The binder covers a mostly helical surface on the molybdate transport repressor ModE-like protein from Actinocrispum wychmicini. Small and medium-sized nonpolar side chains lie there among polar and charged ones, and a loop adds an arginine.

Target sequence: MVERRTKVSARHRHGENVSLRQLEYFVATASHRTITAAARKLGVSQSTLSQQLSELERIVGARLLVRHSGGVTLTEAGRVLAGRAQRVLTEVGHAVLATRAAAHRDPRS

Starting design, an 86-residue minibinder: SEEELEARVERIFEEANGPDFPFNKVLAKVYVKLKAAGAEKLSEEELDEAFDEALKEVEEELGIEVPPFMKIPLEYLVKQLLEKLQ

Predicted complex (target, then binder):
């Protein structure tokens, strides 16, 4: 009984989920067209960014970027994800701000 | 005119983000500033610097501070629209 609950809990906590950080890294890369420029904007190393982008591709199950001597370009899947990912990121910000506004309207919050 | 462009662009961002998203006007004002600066003629590095400067100016004009985590998706949205309406 305990073993089954532990396994279920472990699976939920270690599920194959895209992180908001990975989406942020991907959108920055789509916006700046090179790993170098995106890493500089994000304040992370090029190796950290490249590693997280490769992990994102693994989780999604598709190539999102094509690397070449002039930088990076998006695959068709990458273009789809970039549009969706920016919406996710803006919605997270919107949700936080809307929640703060609701809490301030209620004096007991 | 810049006023007409700003209003049109703000409406585009409202359709994309929802009318109660707090930064639609920020996006529109930044877009207009980048357009006025000749964004289509800037290198990628110059455009990145121009965006940061324009955003700072708009923050001062409106008396607000855009949370740092929002700057990435906002820059993406502005650059996408600059490409589309070019």
């Amino acid at each position: 009984m305990v073993e089954r609950r532990t396994k279920v809990s472990a699976r939920h906590r270690h599920g194959e989920n895209v992180s908001l950080r990975q989406l942020e890294y991907f959108v920055a890369t789509a916006s700046h067209r090179t790993i170098t420029a995106a890493a500089r904007k994000l304040g992370v190393s090029q190796s950290t960014l490249s590693q997280q982008l490769s992990e994102l591709e693994r989780i999604v199950g598709a190539r999102l970027l094509v690397r070449h001597s002039g930088g990076v370009t998006l695959t068709e899947a990458g273009r789809v994800l970039a549009g969706r990912a920016q919406r996710v990121l803006t919605e997270v910000g919107h949700a936080v701000l809307a929640t703060r506004a609701a809490a301030h309207r209620d004096p007991r919050s | 005119s810049e006023e007409e462009l700003e209003a049109r662009v703000e409406r585009i961002f409202e359709e994309a983000n929802g009318p109660d998203f707090p930064f639609n006007k920020v996006l529109a004002k930044v877009y207009v500033k980048l357009k006025a600066a000749g964004a289509e003629k800037l290198s990628e590095e110059e455009l990145d610097e121009a965006f940061d400067e324009a955003l700072k100016e708009v923050e001062e004009e409106l008396g607000i501070e855009v949370p740092p985590f929002m700057k990435i998706p906002l820059e993406y949205l502005v650059k996408q629209l600059l490409e589309k309406l070019q």

All structures and binding effects described here are computed, and none is measured.

At the start, helix 4 of the binder lies across this surface, with its I72 against target E24, V27, A28 and L42, and its Y76 against target V27, A82 and Q86. Helix 3 faces target H32, R33 and K41, while a binder loop carrying F21, P22 and F23 reaches target T90, H94 and L97. Each trial makes substitutions in the baseline, the best design so far, and is compared with it.

Trial 1 makes F21W and I72M, and the design ranks far worse. In the baseline, loop residue F21 rests on target T90 and H94, and I72 sits by target V27 and A28. With a larger ring at one site and a longer, unbranched chain at the other, the binder can no longer be placed reliably. Either substitution could be responsible, and neither is kept.

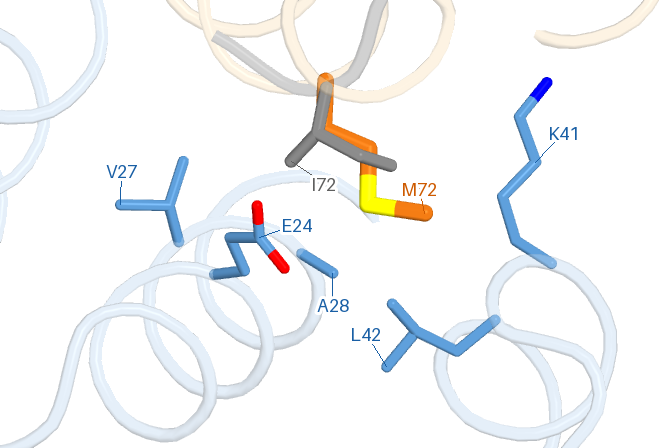
I72M beside target E24, V27, A28 and L42, with the old side chain in gray, the new one in orange and target residues in blue. The close-ups each come from a single predicted structure, whose polar contacts are dashed; the text counts only contacts that most of the models share.

Trial 2 pairs I72M with K79R, and it underperforms badly in silico. K79, on helix 4, donates a hydrogen bond to the backbone of target S31. Arginine could do so in principle, but no dependable complex emerges to show it. Sharing I72M with the previous failure casts suspicion on the methionine without isolating it.

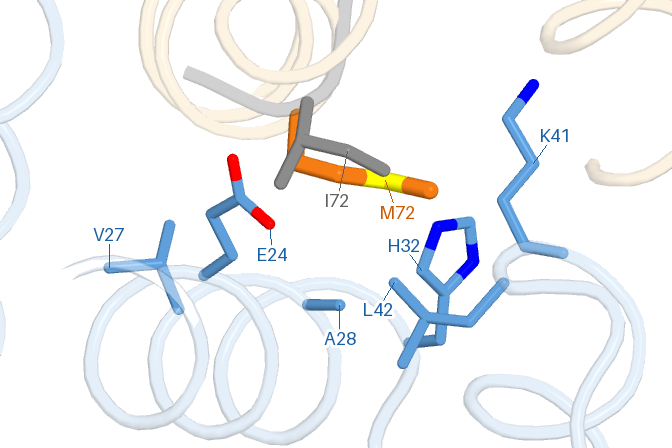
I72M with target E24, V27, A28, H32, K41 and L42.

In trial 3, E75Q and Y76I make the design much less likely to bind, by the model. Both lie on helix 4. Glutamine lacks the charge that E75 uses in a salt bridge with target K41, and isoleucine lacks the broad ring that spans target V27, A82 and Q86. Either loss may matter, but the new arrangement is too uncertain to read.

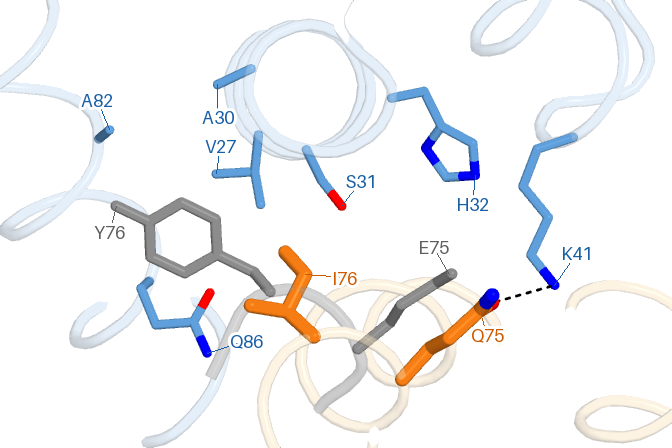
Y76I and E75Q among target V27, S31, H32, K41, A82 and Q86.

Trial 4 introduces D52F and E75W, and predicted affinity decreases sharply. D52 on helix 3 and E75 on helix 4 both pair with target K41, and without them the binder finds no convincing position. Bulky aromatic groups are plausibly poor replacements for carboxylates around a lysine. The starting design remains the baseline.

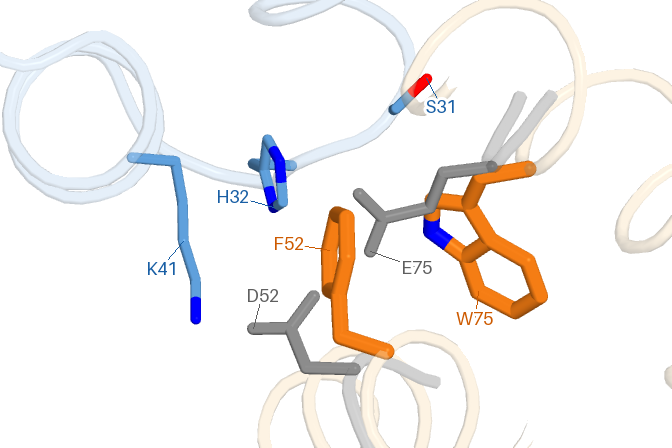
E75W and D52F near target S31, H32 and K41.

With P22F and K79Q in trial 5, the modelled interaction gets weaker. Phenylalanine leans on target L97, as the loop proline does. Q79 hydrogen-bonds to target S31, though the lysine's bond to the backbone is gone, along with its positive charge. That shift or an altered loop shape could account for the decline.

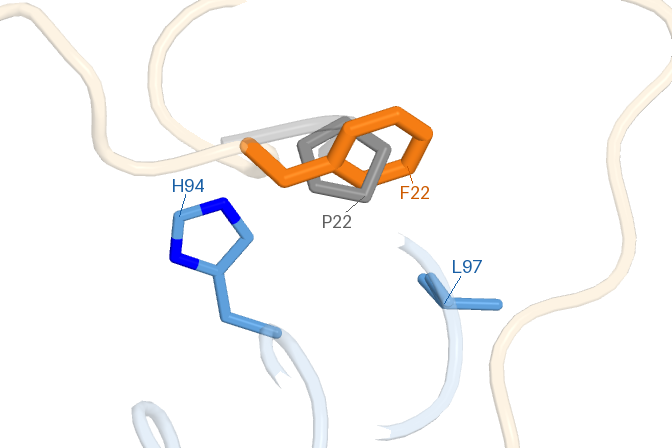
P22F beside target H94 and L97.

Trial 6, with P22Y and E44W, ranks about the same as the baseline. Tyrosine keeps the loop's contact with target L97, and tryptophan on helix 3 lies against target R33, as the glutamate does. The larger side chains find no new partners. Both sites appear to tolerate bulk, unless opposite effects cancel, and the pair is not carried forward.

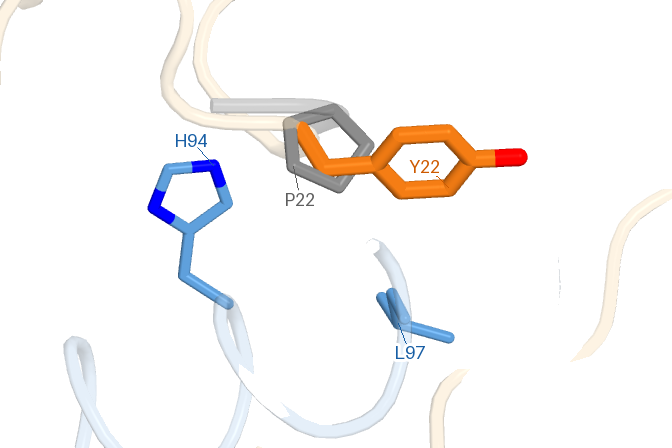
P22Y beside target H94 and L97.

Trial 7 brings F69K and E83M, both on helix 4, and the design ranks far better. F69 lies over target G93, whereas K69 forms a salt bridge with target E24. M83 gives up the glutamate's salt bridge with target R33 and has no lasting partner, and binder P22 loses touch with target L97. The new charge pair is an attractive explanation, although the effect of E83M cannot be separated from it. Both substitutions enter the baseline.

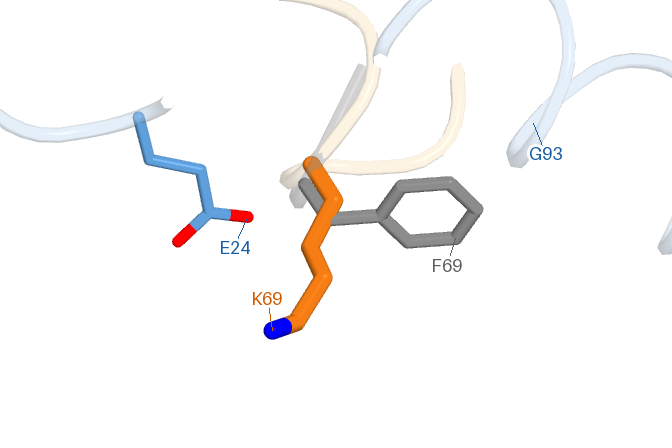
F69K with target E24 and G93.

In trial 8, E75L and L77F greatly weaken the modelled interaction. The salt bridge from position 75 to target K41 disappears, and leucine only grazes target H32 and K41. F77 retains its predecessor's contact with target Q86. Elsewhere, the backbone of binder A16 gains a hydrogen bond to target R87, and I72 reaches target K41. These additions do not compensate, perhaps because a nonpolar group now occupies a polar site.

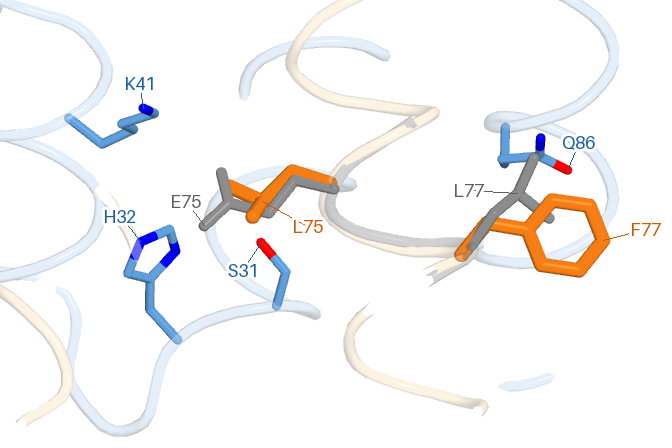
E75L and L77F with target S31, H32, K41 and Q86.

Trial 9 combines E45Q with Y76G, and predicted affinity decreases steeply. In this baseline, E45 on helix 3 forms a salt bridge with target R40, and Y76 covers target V27, A30, A82 and Q86. The variant has no trustworthy placement. Glycine removes the entire side chain and tends to destabilize helices, so it is a likely cause, but the lost charge may contribute.

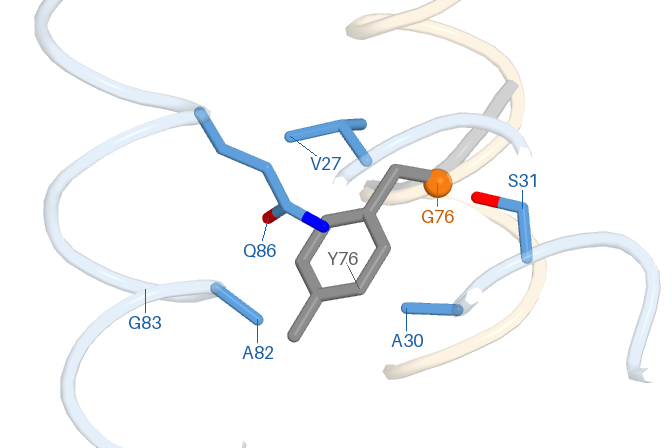
Y76G facing target V27, A30, S31, A82, G83 and Q86.

Trial 10 alters the loop with F21Q and P22F, and it underperforms in silico. Here the baseline has F21 against target T90 and P22 against target H94, and neither replacement holds a persistent contact. Moving the aromatic ring one position along the loop apparently does not preserve its role.

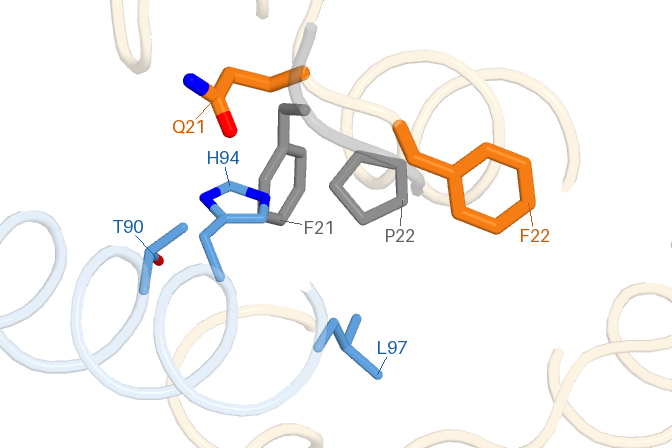
P22F and F21Q near target T90, H94 and L97.

D52P and M70E, in trial 11, leave the design far less likely to bind, by the model. Proline removes the salt bridge to target K41 and may distort helix 3. Glutamate puts a charge where M70, on helix 4, lies against the uncharged target T90 and G93. No reliable complex is predicted, so these explanations cannot be told apart.

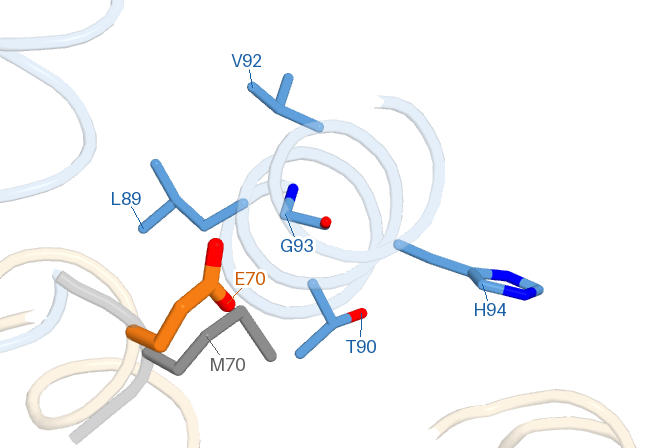
M70E opposite target L89, T90, V92, G93 and H94.

Trial 12 makes E44M and E65Q, and it outperforms the baseline in silico by a wide margin. M44 lies against target R33 just as E44 does, and loop position 65 has no stable target contact before or after. Elsewhere, Y76 gains contact with target S31 and K79 adds a hydrogen bond to it, while P22 leaves target H94 and M70 leaves target T90. Contacts at the substituted sites do not explain the gain, though a closer fit around S31 or the reduced negative charge might. Both substitutions join the baseline.

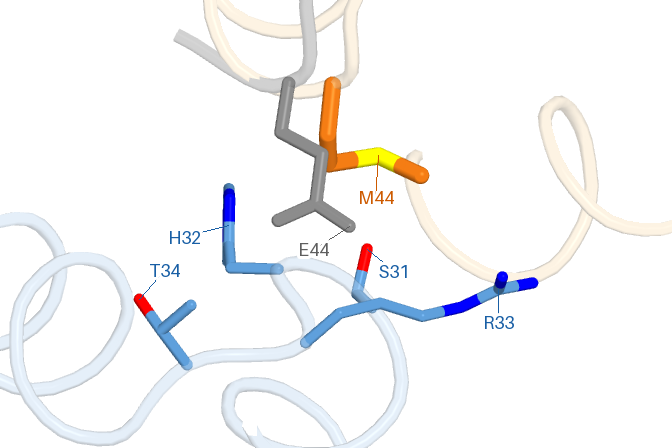
E44M beside target S31, H32, R33 and T34.

Trial 13, carrying E75N and K79Q, ranks worse. In the new baseline, E75 only brushes target S31, H32 and K41, and the shorter asparagine no longer reaches K41. Q79 keeps the hydrogen bond to the backbone of target S31 but trades the lysine's further bond to that residue for simple contact. Y76 also loses S31, while binder D48 gains a salt bridge with target K41. A looser hold on S31 may explain the result.

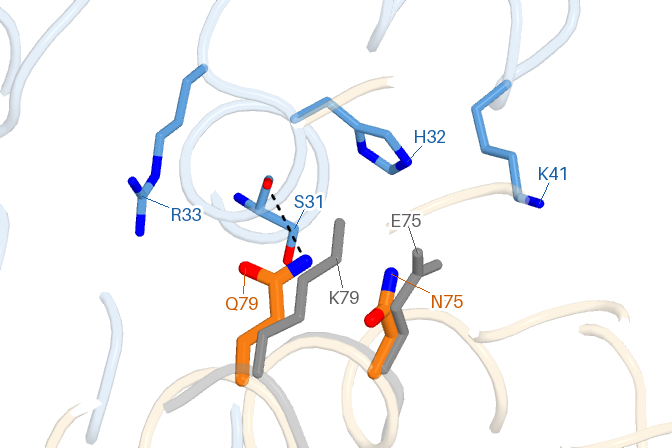
K79Q and E75N with target S31, H32, R33 and K41.

With F21M and E75D in trial 14, the modelled interaction gets much weaker. Methionine keeps the contact with target T90 but loses target H94, which the phenylalanine ring reaches. D75 hydrogen-bonds to target S31, and I72 loses contact with target E24. Preserving a charge and gaining a hydrogen bond therefore do not guarantee a good outcome. The missing ring, the shorter acid or both may be at fault.

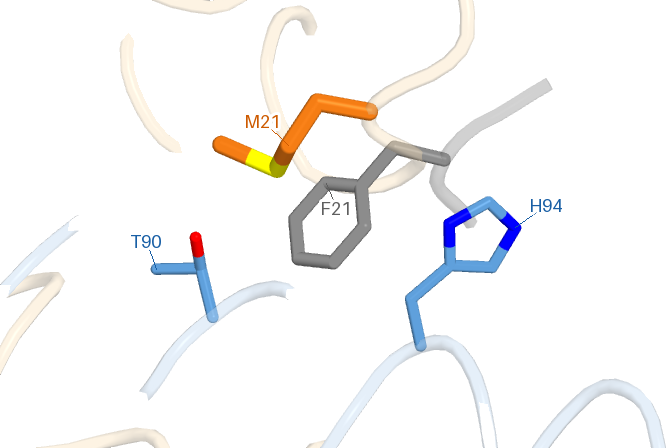
F21M beside target T90 and H94.

Trial 15 makes K69F and I72K, and the design ranks far worse. Restoring phenylalanine removes the salt bridge to target E24, while lysine at 72 brings a charge to the nonpolar target V27 and A28. The binder's position becomes uncertain. Since the starting design forms a defined interface with F69, I72K is the likelier reason for that uncertainty.

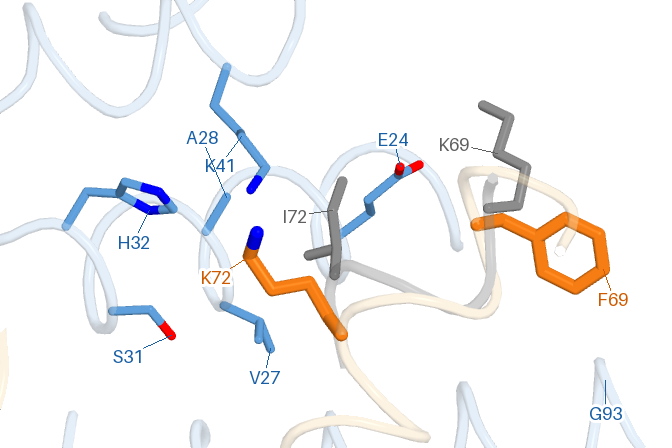
I72K and K69F with target E24, V27, A28, K41 and G93.

In trial 16, E75I and L77Y decrease predicted affinity. Isoleucine skims target S31 and H32 and loses the glutamate's light contact with target K41. Tyrosine meets target Q86, as leucine does. Like trial 8, this combines a nonpolar residue at 75 with a ring at 77, so the cost could arise at either site.

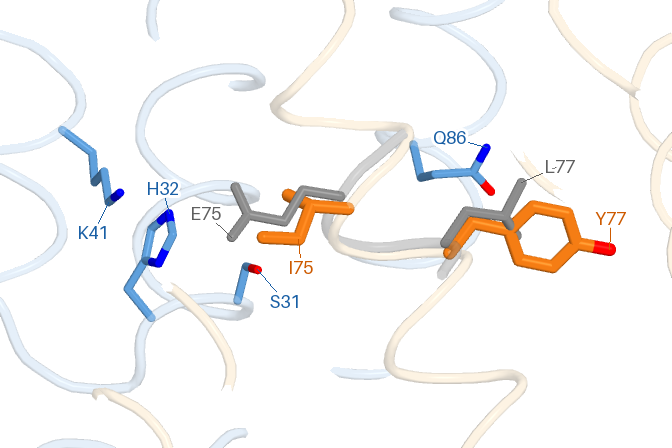
E75I and L77Y with target S31, H32, K41 and Q86.

Trial 17 introduces M70F and I72V, making the design less likely to bind, by the model. F70 extends the methionine's contact with target G93 to H94 and L97, and the smaller V72 still meets target E24, V27 and A28. However, K69 loses its salt bridge with target E24. The new side chains may shift this end of helix 4 enough to disrupt that pairing.

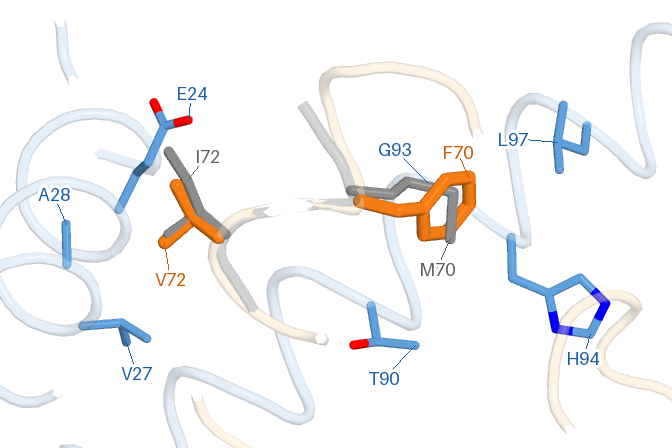
I72V and M70F among target E24, V27, A28, G93, H94 and L97.

Trial 18 combines N17F and L74Y, and it underperforms heavily in silico. N17, on helix 1, lightly touches target Q86, T90 and H94, and L74, on helix 4, just reaches T90. Afterward, F17 presses against T90 and H94, and Y74 hydrogen-bonds to H94. Binder M70 also gains target L97. These richer contacts do not explain the decline, although the rings might strain the binder's own fold.

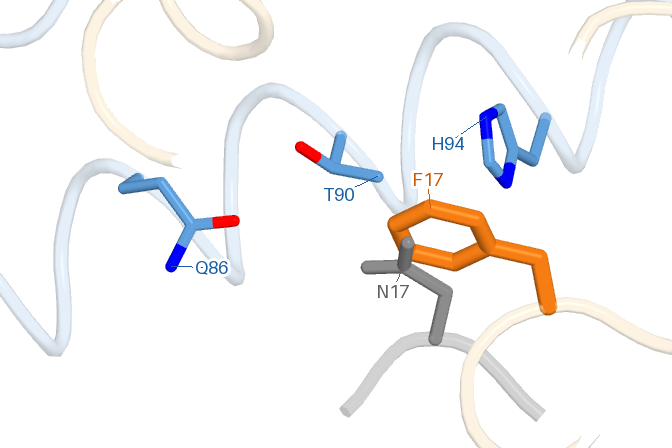
N17F near target Q86, T90 and H94.

The best design overall is that of trial 12, which carries E44M, E65Q, F69K and E83M. It ranks far better than the start, and its interface is predicted with confidence.

Final sequence: SEEELEARVERIFEEANGPDFPFNKVLAKVYVKLKAAGAEKLSMEELDEAFDEALKEVEEELGIQVPPKMKIPLEYLVKQLLMKLQ

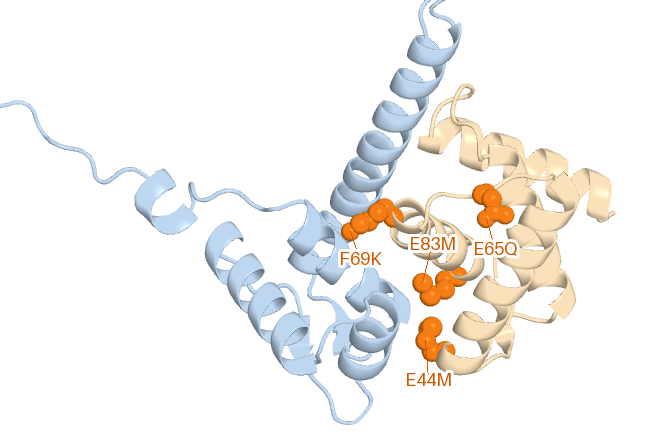
The whole final complex, with the target in pale blue, the binder in pale orange and side chains that differ from the start as orange spheres.

For this target, the predictions favor an interface built around binder helix 4. It carries a branched nonpolar I72 against target E24, V27 and A28, and an aromatic Y76 across target V27, A30, S31, A82 and Q86. Binder M70, P73 and L77 supply nonpolar contact along target Q86, L89 and G93. Lysines flank this patch, with K69 pairing with target E24 and K79 hydrogen-bonding to target S31.

On helix 3, the favored design has acidic D48 and D52 facing target H32 and K41, respectively, and an uncharged M44 against target R33. In the loop, it keeps aromatic F21 on target T90 and H94, and F23 on target L97. Glutamate remains the preferred residue at binder position 75, despite its light contact.

Because the substitutions come in pairs, what to avoid at any single position is an inference. The predictions disfavor designs that replace I72, remove the ring at 21 or 76, exchange D52, E75 or K79, or put an acid at 70. They also give no reward for added aromatic bulk at 17, 70, 74 or 77, even where it creates new contacts.